Student: What is the starting design, and how does it sit on its target?

Tutor: It is a nanobody against a DUF3572 family protein from Ancylobacter. Structures and outcomes alike are computed, so every effect here is a prediction rather than a measurement.

Student: Here are the sequences, each numbered sequentially along its chain.

Target: MLDPRPINRDRAEWIAIAVLGSIAKDPSRLERFLTVTGIAPRAVRVLADDERFLAGVVDYVAEDPALVAIILSELSLHPADLSMAQYALRKPKREEPSSNVVRLPIPPRRVK

Nanobody: QVQLVESGGGLVQAGGSLRLSCGASGTGISIFEAGWYRQASGKQRELVASILSSGNTNYADSVKGRFTISRDNAKNTVYLQMNSLKPEDTAVYYCKAWILRGVDLGSYWGQGTQVTVSS

Here is the predicted structure of the unmutated complex.
Amino acid sequence: MLDPRPINRDRAEWIAIAVLGSIAKDPSRLERFLTVTGIAPRAVRVLADDERFLAGVVDYVAEDPALVAIILSELSLHPADLSMAQYALRKPKREEPSSNVVRLPIPPRRVK
Amino acid sequence: QVQLVESGGGLVQAGGSLRLSCGASGTGISIFEAGWYRQASGKQRELVASILSSGNTNYADSVKGRFTISRDNAKNTVYLQMNSLKPEDTAVYYCKAWILRGVDLGSYWGQGTQVTVSS
């Protein structure tokens, strides 16, 4: 998508939770998800609170076009919504630079 | 920081064999579904073989009986044994794996390794 929708992290999380719900409501979809990712069935509810996990759920769906089509239809979402969620959940959290001070990055001195 | 690194590609004559390896780096990682994909010049990337953590496997029709995927969980390594190679097997081969590290779920790709089969 060359022209992505506006970034909204809260909406992205809502979409990811809804996507997970769509997987979980169908026994065959859930079984495959758990098998592919190695997640214990009891862990899903706990992991659903974590953004890193939710990002992985969106990535999982995005990699399967047939599943994308099913889930977008079930949730009445546009493909751009899923793409936005995928991007937003993988973008690092950082203090929003809404200040009037523009700071240039200092990439050569970066230390992990 | 998780990385997948392929090795074992090269030039081989038709009828020959190669073994590809894909090693995962990082501490505290577990590989779940993993697979080998290939992309011939000008074509879409296609699944060649996949393997679950259970050992259960799946193969593309074009490689059944000739290729064998396997894994060594202690080494976090996935292998593709390629026998009876044909010129149409020529492609860049990519390793892919789903990895859960704590709460961090993701799929990862290696950089690719070239396999060239000459007649």

Tutor: CDR3 makes most of the contacts with a largely helical site. Its W98, V103 and L105 provide nonpolar contact, while K96 and D104 form salt bridges with target E63 and R90. CDR1 and CDR2 meet the target's T35 to G38 stretch. Each trial is compared with the baseline, the best design so far.

Student: The first trial is V103D with G106A. V103 lies against target L47, D50 and R52, and G106 grazes target R90. Would you predict a stronger or weaker binder?

Tutor: Far weaker, with no reliable pose. Aspartate may be repelled by target D50, and alanine may restrict the loop, but their effects can't be separated.

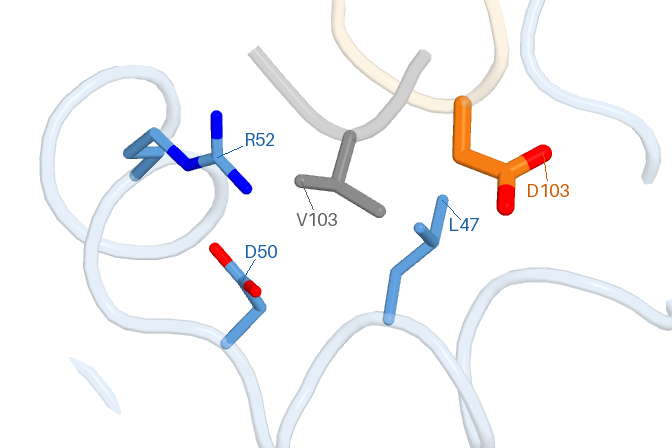
V103D on the earlier pose near target L47, D50 and R52, with the old side chain gray, the new orange and target residues blue. Each close-up shows one of several predicted models, with close polar atoms joined by dashes; the text counts only contacts that most of the models share.

Student: Next are F32T and G106D. F32 rests on target T37 and G38, and G106 brushes target R90. Is this variant predicted to bind more strongly?

Tutor: No, far more weakly, and the model can't place it with confidence. A nearby arginine evidently doesn't guarantee that an added acid will help.

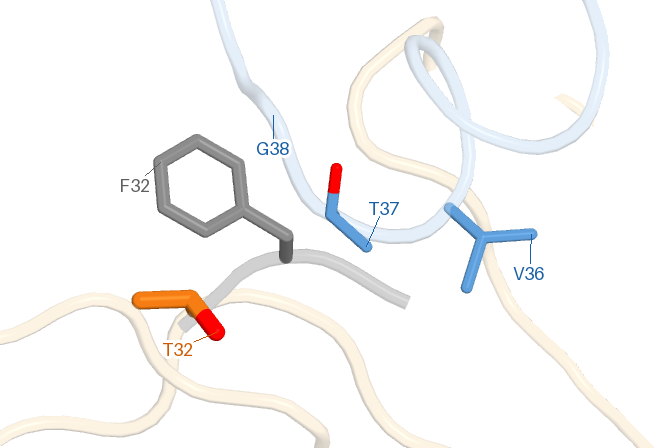
F32T on the earlier pose, beside target V36, T37 and G38.

Student: V103 touches target L47, D50 and R52, and D104 pairs with target R90. Is complex formation predicted to be favoured or disfavoured by V103L with D104N?

Tutor: Strongly disfavoured, with no dependable pose. Both look conservative, but asparagine lacks the charge for that salt bridge, which may be the cost.

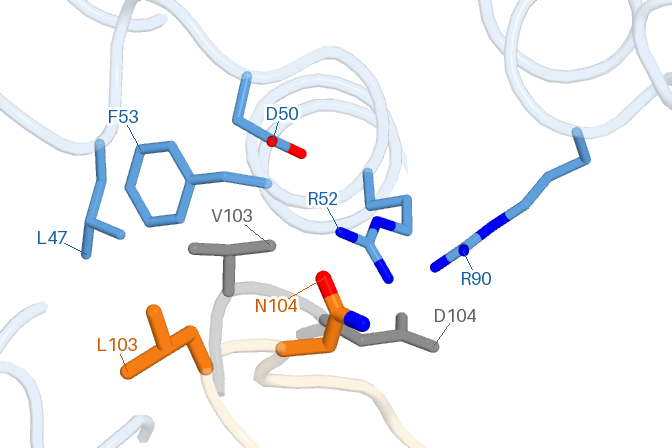
V103L and D104N on the earlier pose, with target L47, D50, R52, F53 and R90.

Student: L100 skims target T37 and I39, and S107 hydrogen-bonds to target E63. With L100M and S107P, would you expect stronger or weaker binding?

Tutor: Weaker. M100 reaches target I39 and F53, and P107 meets target D59 and E63, but the pose shifts. W98 loses target E63, and L105 loses target F33. Proline's inability to donate the hydrogen bond may contribute.

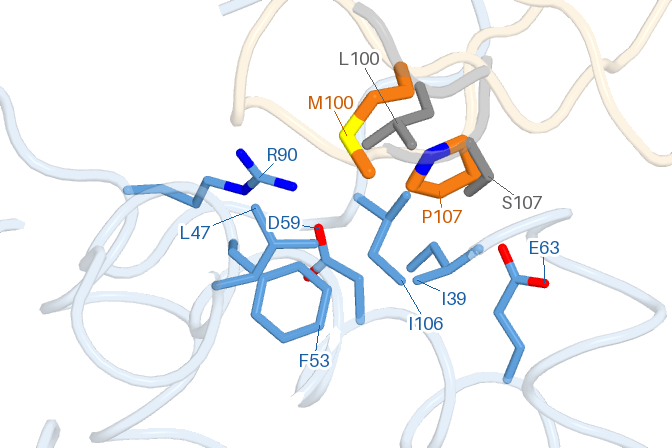
S107P and L100M among target I39, L47, F53, D59, E63 and R90.

Student: What about F32N with L100F? F32 covers target T37 and G38, while L100 only grazes target T37 and I39. Is the variant a stronger binder in the model?

Tutor: Yes, stronger, and it becomes the baseline. N32 keeps both contacts and hydrogen-bonds to the backbone of target T37. F100 settles against target I39 and L47, and D104 gains a salt bridge with target R52. The new polar bond, the fuller hydrophobic contact or both could explain it.

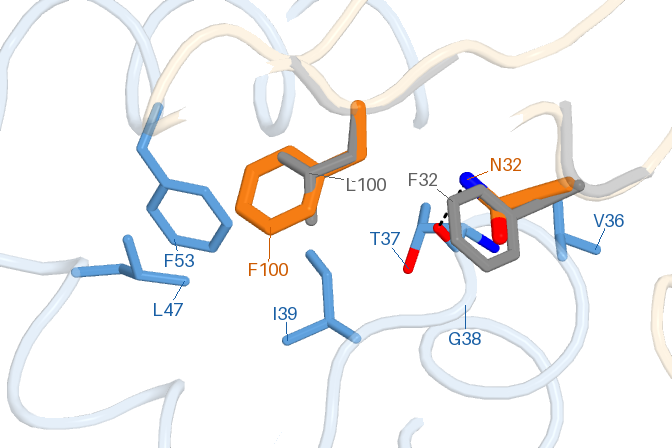
F32N and L100F with target V36, T37, G38, I39, L47 and F53.

Student: Binder L52 leans on target T35, and S107 bonds to target E63. Do L52A and S107K favour or disfavour the predicted complex?

Tutor: They strongly disfavour it, leaving no trustworthy pose. Lysine could pair with glutamate in principle, but it may be too long here, while alanine offers less surface.

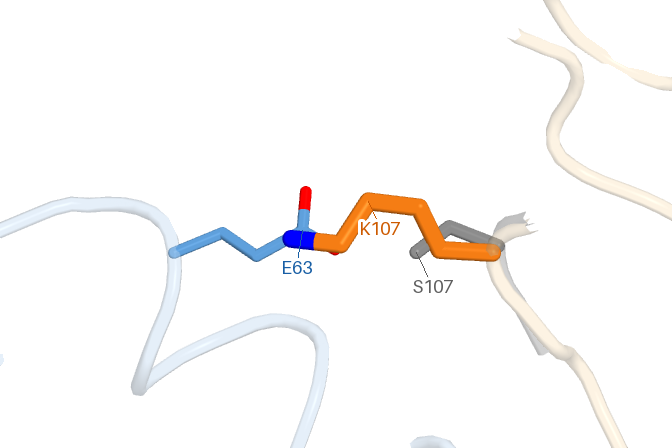
S107K on the earlier pose, beside target E63.

Student: Now N32Y and L105H. N32 bonds to target T37, and L105 nestles among target F33, T37, I39, F53 and G56. Stronger or weaker, by prediction?

Tutor: Far weaker, and the placement is uncertain. Polar histidine probably suits that largely nonpolar patch poorly, and tyrosine may not preserve asparagine's hydrogen bond.

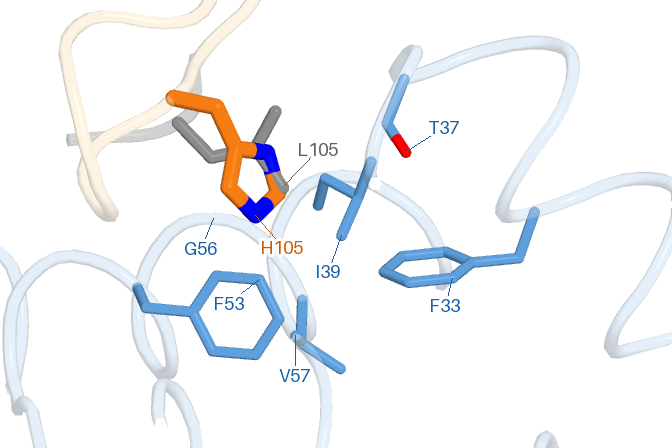
L105H on the earlier pose, among target F33, T37, I39, F53, G56 and V57.

Student: N32 bonds to target T37, and V103 touches target L47 and D50, with a backbone bond to target F53. Is the N32S, V103Y variant predicted to be stronger?

Tutor: Yes, and both replacements enter the baseline. S32 keeps the hydrogen bond, and Y103 keeps valine's partners. F100 moves from target L47 to T37 and F53, while D104 loses its bridge to target R52 and L105 loses target F33. The ring at 103 may cover more surface, but these mixed changes don't clearly explain the gain.

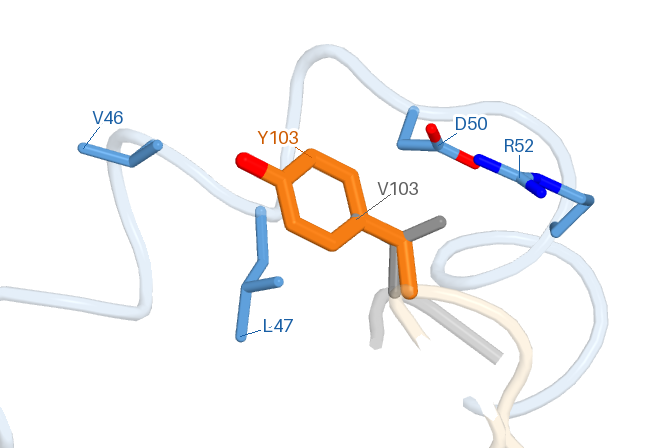
V103Y beside target V46, L47, D50 and R52.

Student: W98 spans target V36, D59, Y60 and E63, and G106 skims target R90. Would W98H with G106Q favour or disfavour binding in the model?

Tutor: Strongly disfavour it, with no convincing pose. Histidine's smaller ring probably can't cover the same area, and glutamine may crowd the loop.

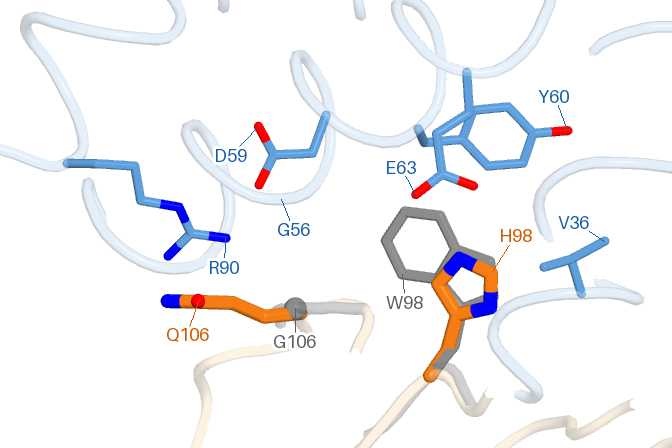
W98H and G106Q on the earlier pose, with target V36, G56, D59, Y60, E63 and R90.

Student: Binder E33 touches target V36 and bonds to it backbone to backbone, while L52 rests on target T35. Would you predict E33Y with L52A to be stronger or weaker?

Tutor: Far weaker. Y33 contacts target T35 and V36, but the backbone bond is gone, and A52 hardly reaches target T35. Added bulk apparently doesn't make up for those losses.

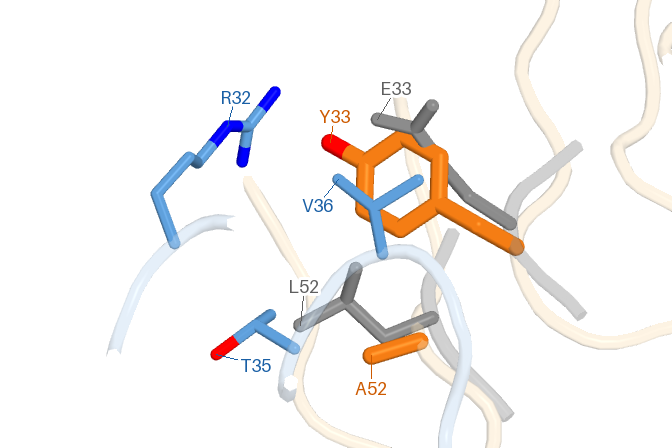
E33Y and L52A near target R32, T35 and V36.

Student: Take W98M and L105S. W98 lies across target V36, D59, Y60 and E63, and L105 against target F53 and G56. Is this predicted to bind more strongly?

Tutor: No, more weakly, and in a different pose. M98 now meets target I7, D10, R11 and W14, while S105 just brushes target R5 and I7. Shrinking two hydrophobic anchors plausibly releases the original site.

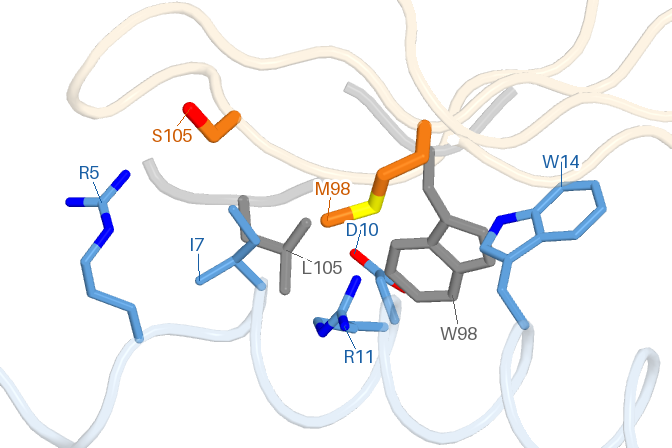
W98M and L105S, with the old binder laid onto the new pose by target R5, I7, D10, R11 and W14.

Student: E33 holds target V36, and F100 touches target T37, I39 and F53. Is the predicted complex favoured or disfavoured by E33D with F100L?

Tutor: Strongly disfavoured, with no reliable pose. Leucine likely covers less of the patch, but the starting design accommodated it, so the shorter acid at 33 may share the blame.

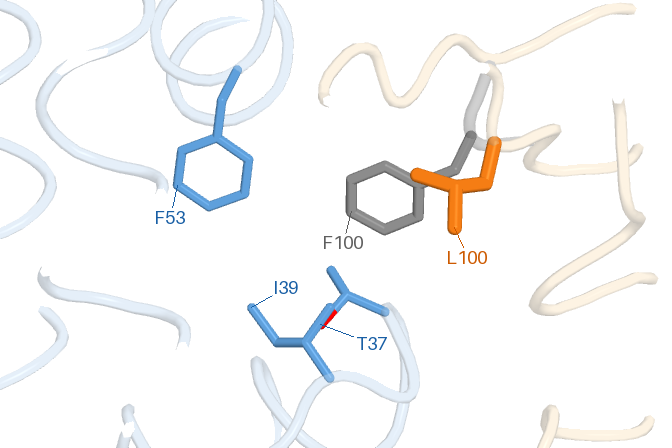
F100L on the earlier pose, beside target T37, I39 and F53.

Student: S32 bonds to target T37, and F100 sits against target T37, I39 and F53. With S32T and F100E, would you expect stronger or weaker binding?

Tutor: Far weaker, with no settled placement. Glutamate would put a charge against hydrophobic side chains, which is probably costly. Threonine's extra methyl may also fit badly.

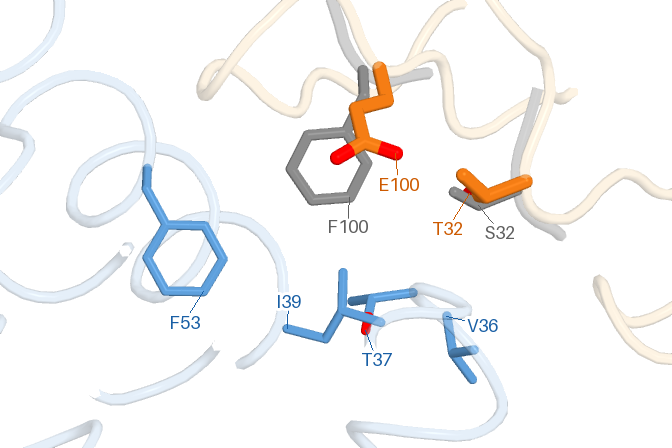
F100E and S32T on the earlier pose, with target V36, T37, I39 and F53.

Student: Y103 rests on target L47 and D50, and G106 grazes target R90. Is the Y103F, G106L variant a stronger binder by prediction?

Tutor: No, far weaker. F103 keeps its partners and adds target R52, and L106 presses on target R90, but D104 loses its salt bridge there. F100 trades target T37 and F53 for L47, and L105 regains target F33. Leucine may disrupt the charge pair, though the missing hydroxyl could also matter.

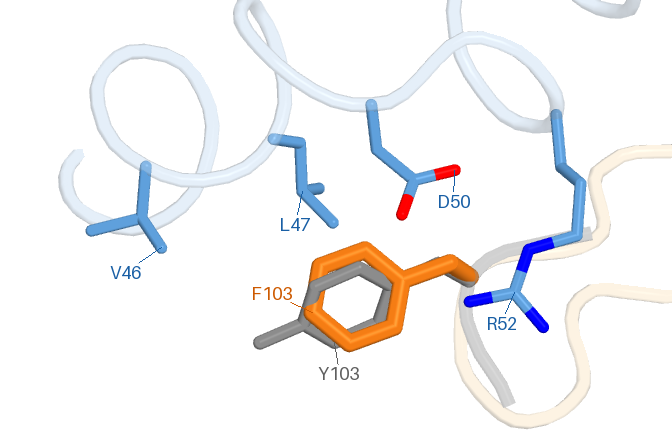
Y103F beside target V46, L47, D50 and R52.

Student: E33 lies against target V36, and L52 against target T35. Do E33S and L52G favour or disfavour the modelled complex?

Tutor: They disfavour it. The pose shifts, with S33 bonding to the target backbone at V36 and T37, and binder S32 and S53 at G38. G52 has no steady contact, and S32 and F100 no longer rest on target T37, though W98 now does. The new bonds seem not to repay the lost packing.

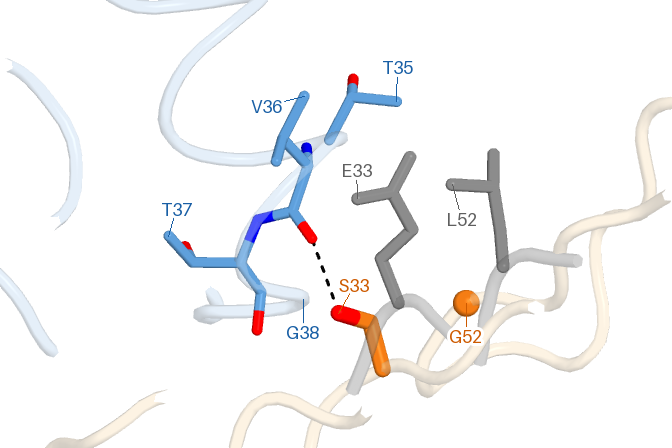
E33S and L52G with target T35, V36, T37 and G38.

Student: D104 touches target R52 and pairs with R90, while L105 sits on target F53 and G56. Would you predict D104Y with L105E to be stronger or weaker?

Tutor: Far weaker, with no credible pose. Moving the acid along by one residue probably both breaks the salt bridge and puts charge on a nonpolar surface.

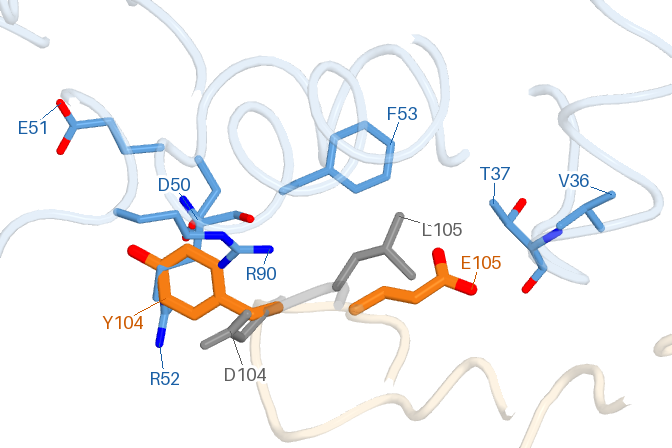
L105E and D104Y on the earlier pose, with target V36, T37, D50, E51, R52, F53 and R90.

Student: F100 contacts target T37, I39 and F53, and G106 brushes target R90. Is the F100V, G106D variant expected to bind more strongly?

Tutor: No, far more weakly, and its position is unresolved. Valine may be too short for the patch, and the loop may need glycine's flexibility.

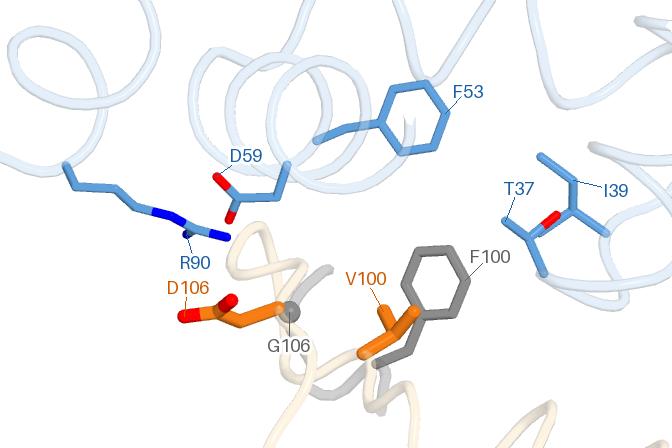
F100V and G106D on the earlier pose, with target T37, I39, F53, D59 and R90.

Student: S32 and E33 bond to the target backbone at T37 and V36. Would S32P with E33Q favour or disfavour the predicted complex?

Tutor: Strongly disfavour it, leaving no dependable pose. Proline removes the hydroxyl and constrains the backbone, which may disturb both bonds. Glutamine's share is unknown.

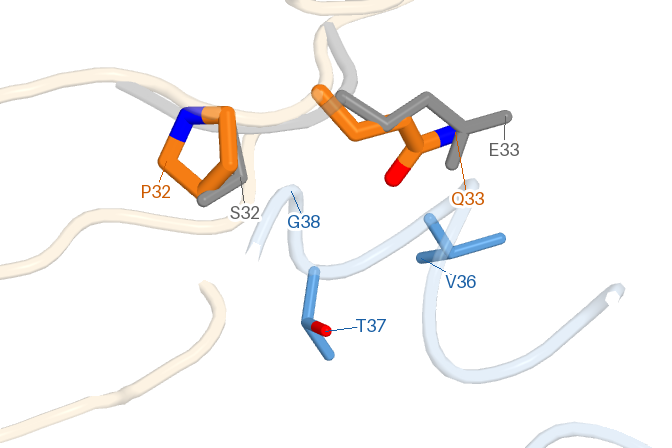
S32P and E33Q on the earlier pose, by target V36, T37 and G38.

Student: Which design is best overall?

Tutor: The one carrying F32S, L100F and V103Y. It has a confidently modelled interface and is predicted to bind far better than the start.

Its sequence is: QVQLVESGGGLVQAGGSLRLSCGASGTGISISEAGWYRQASGKQRELVASILSSGNTNYADSVKGRFTISRDNAKNTVYLQMNSLKPEDTAVYYCKAWIFRGYDLGSYWGQGTQVTVSS

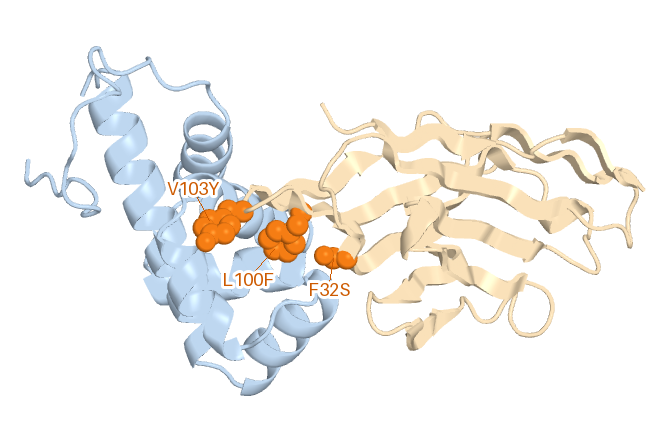
The final complex, with the target pale blue, the binder pale orange and side chains that differ from the start as orange spheres.

Student: So what does this target want from a binder?

Tutor: Replacements came in pairs, so single-position preferences are inferences. The predictions favour large hydrophobic side chains in CDR3: W98 across target V36 and Y60, F100 on target I39 and F53, Y103 by target L47, and L105 on target F53 and G56. Around these, they favour keeping D104 paired with target R90, and K96 and S107 with target E63.

At the target's T35 to G38 stretch, they favour serine or asparagine at binder position 32 to bond with the backbone, with E33 and L52 retained. They argue against shrinking the anchors, putting acids at 100, 103 or 105, or removing the charge at 104. Every variant replacing G106 also fared far worse, so even a residue with little contact can be worth keeping.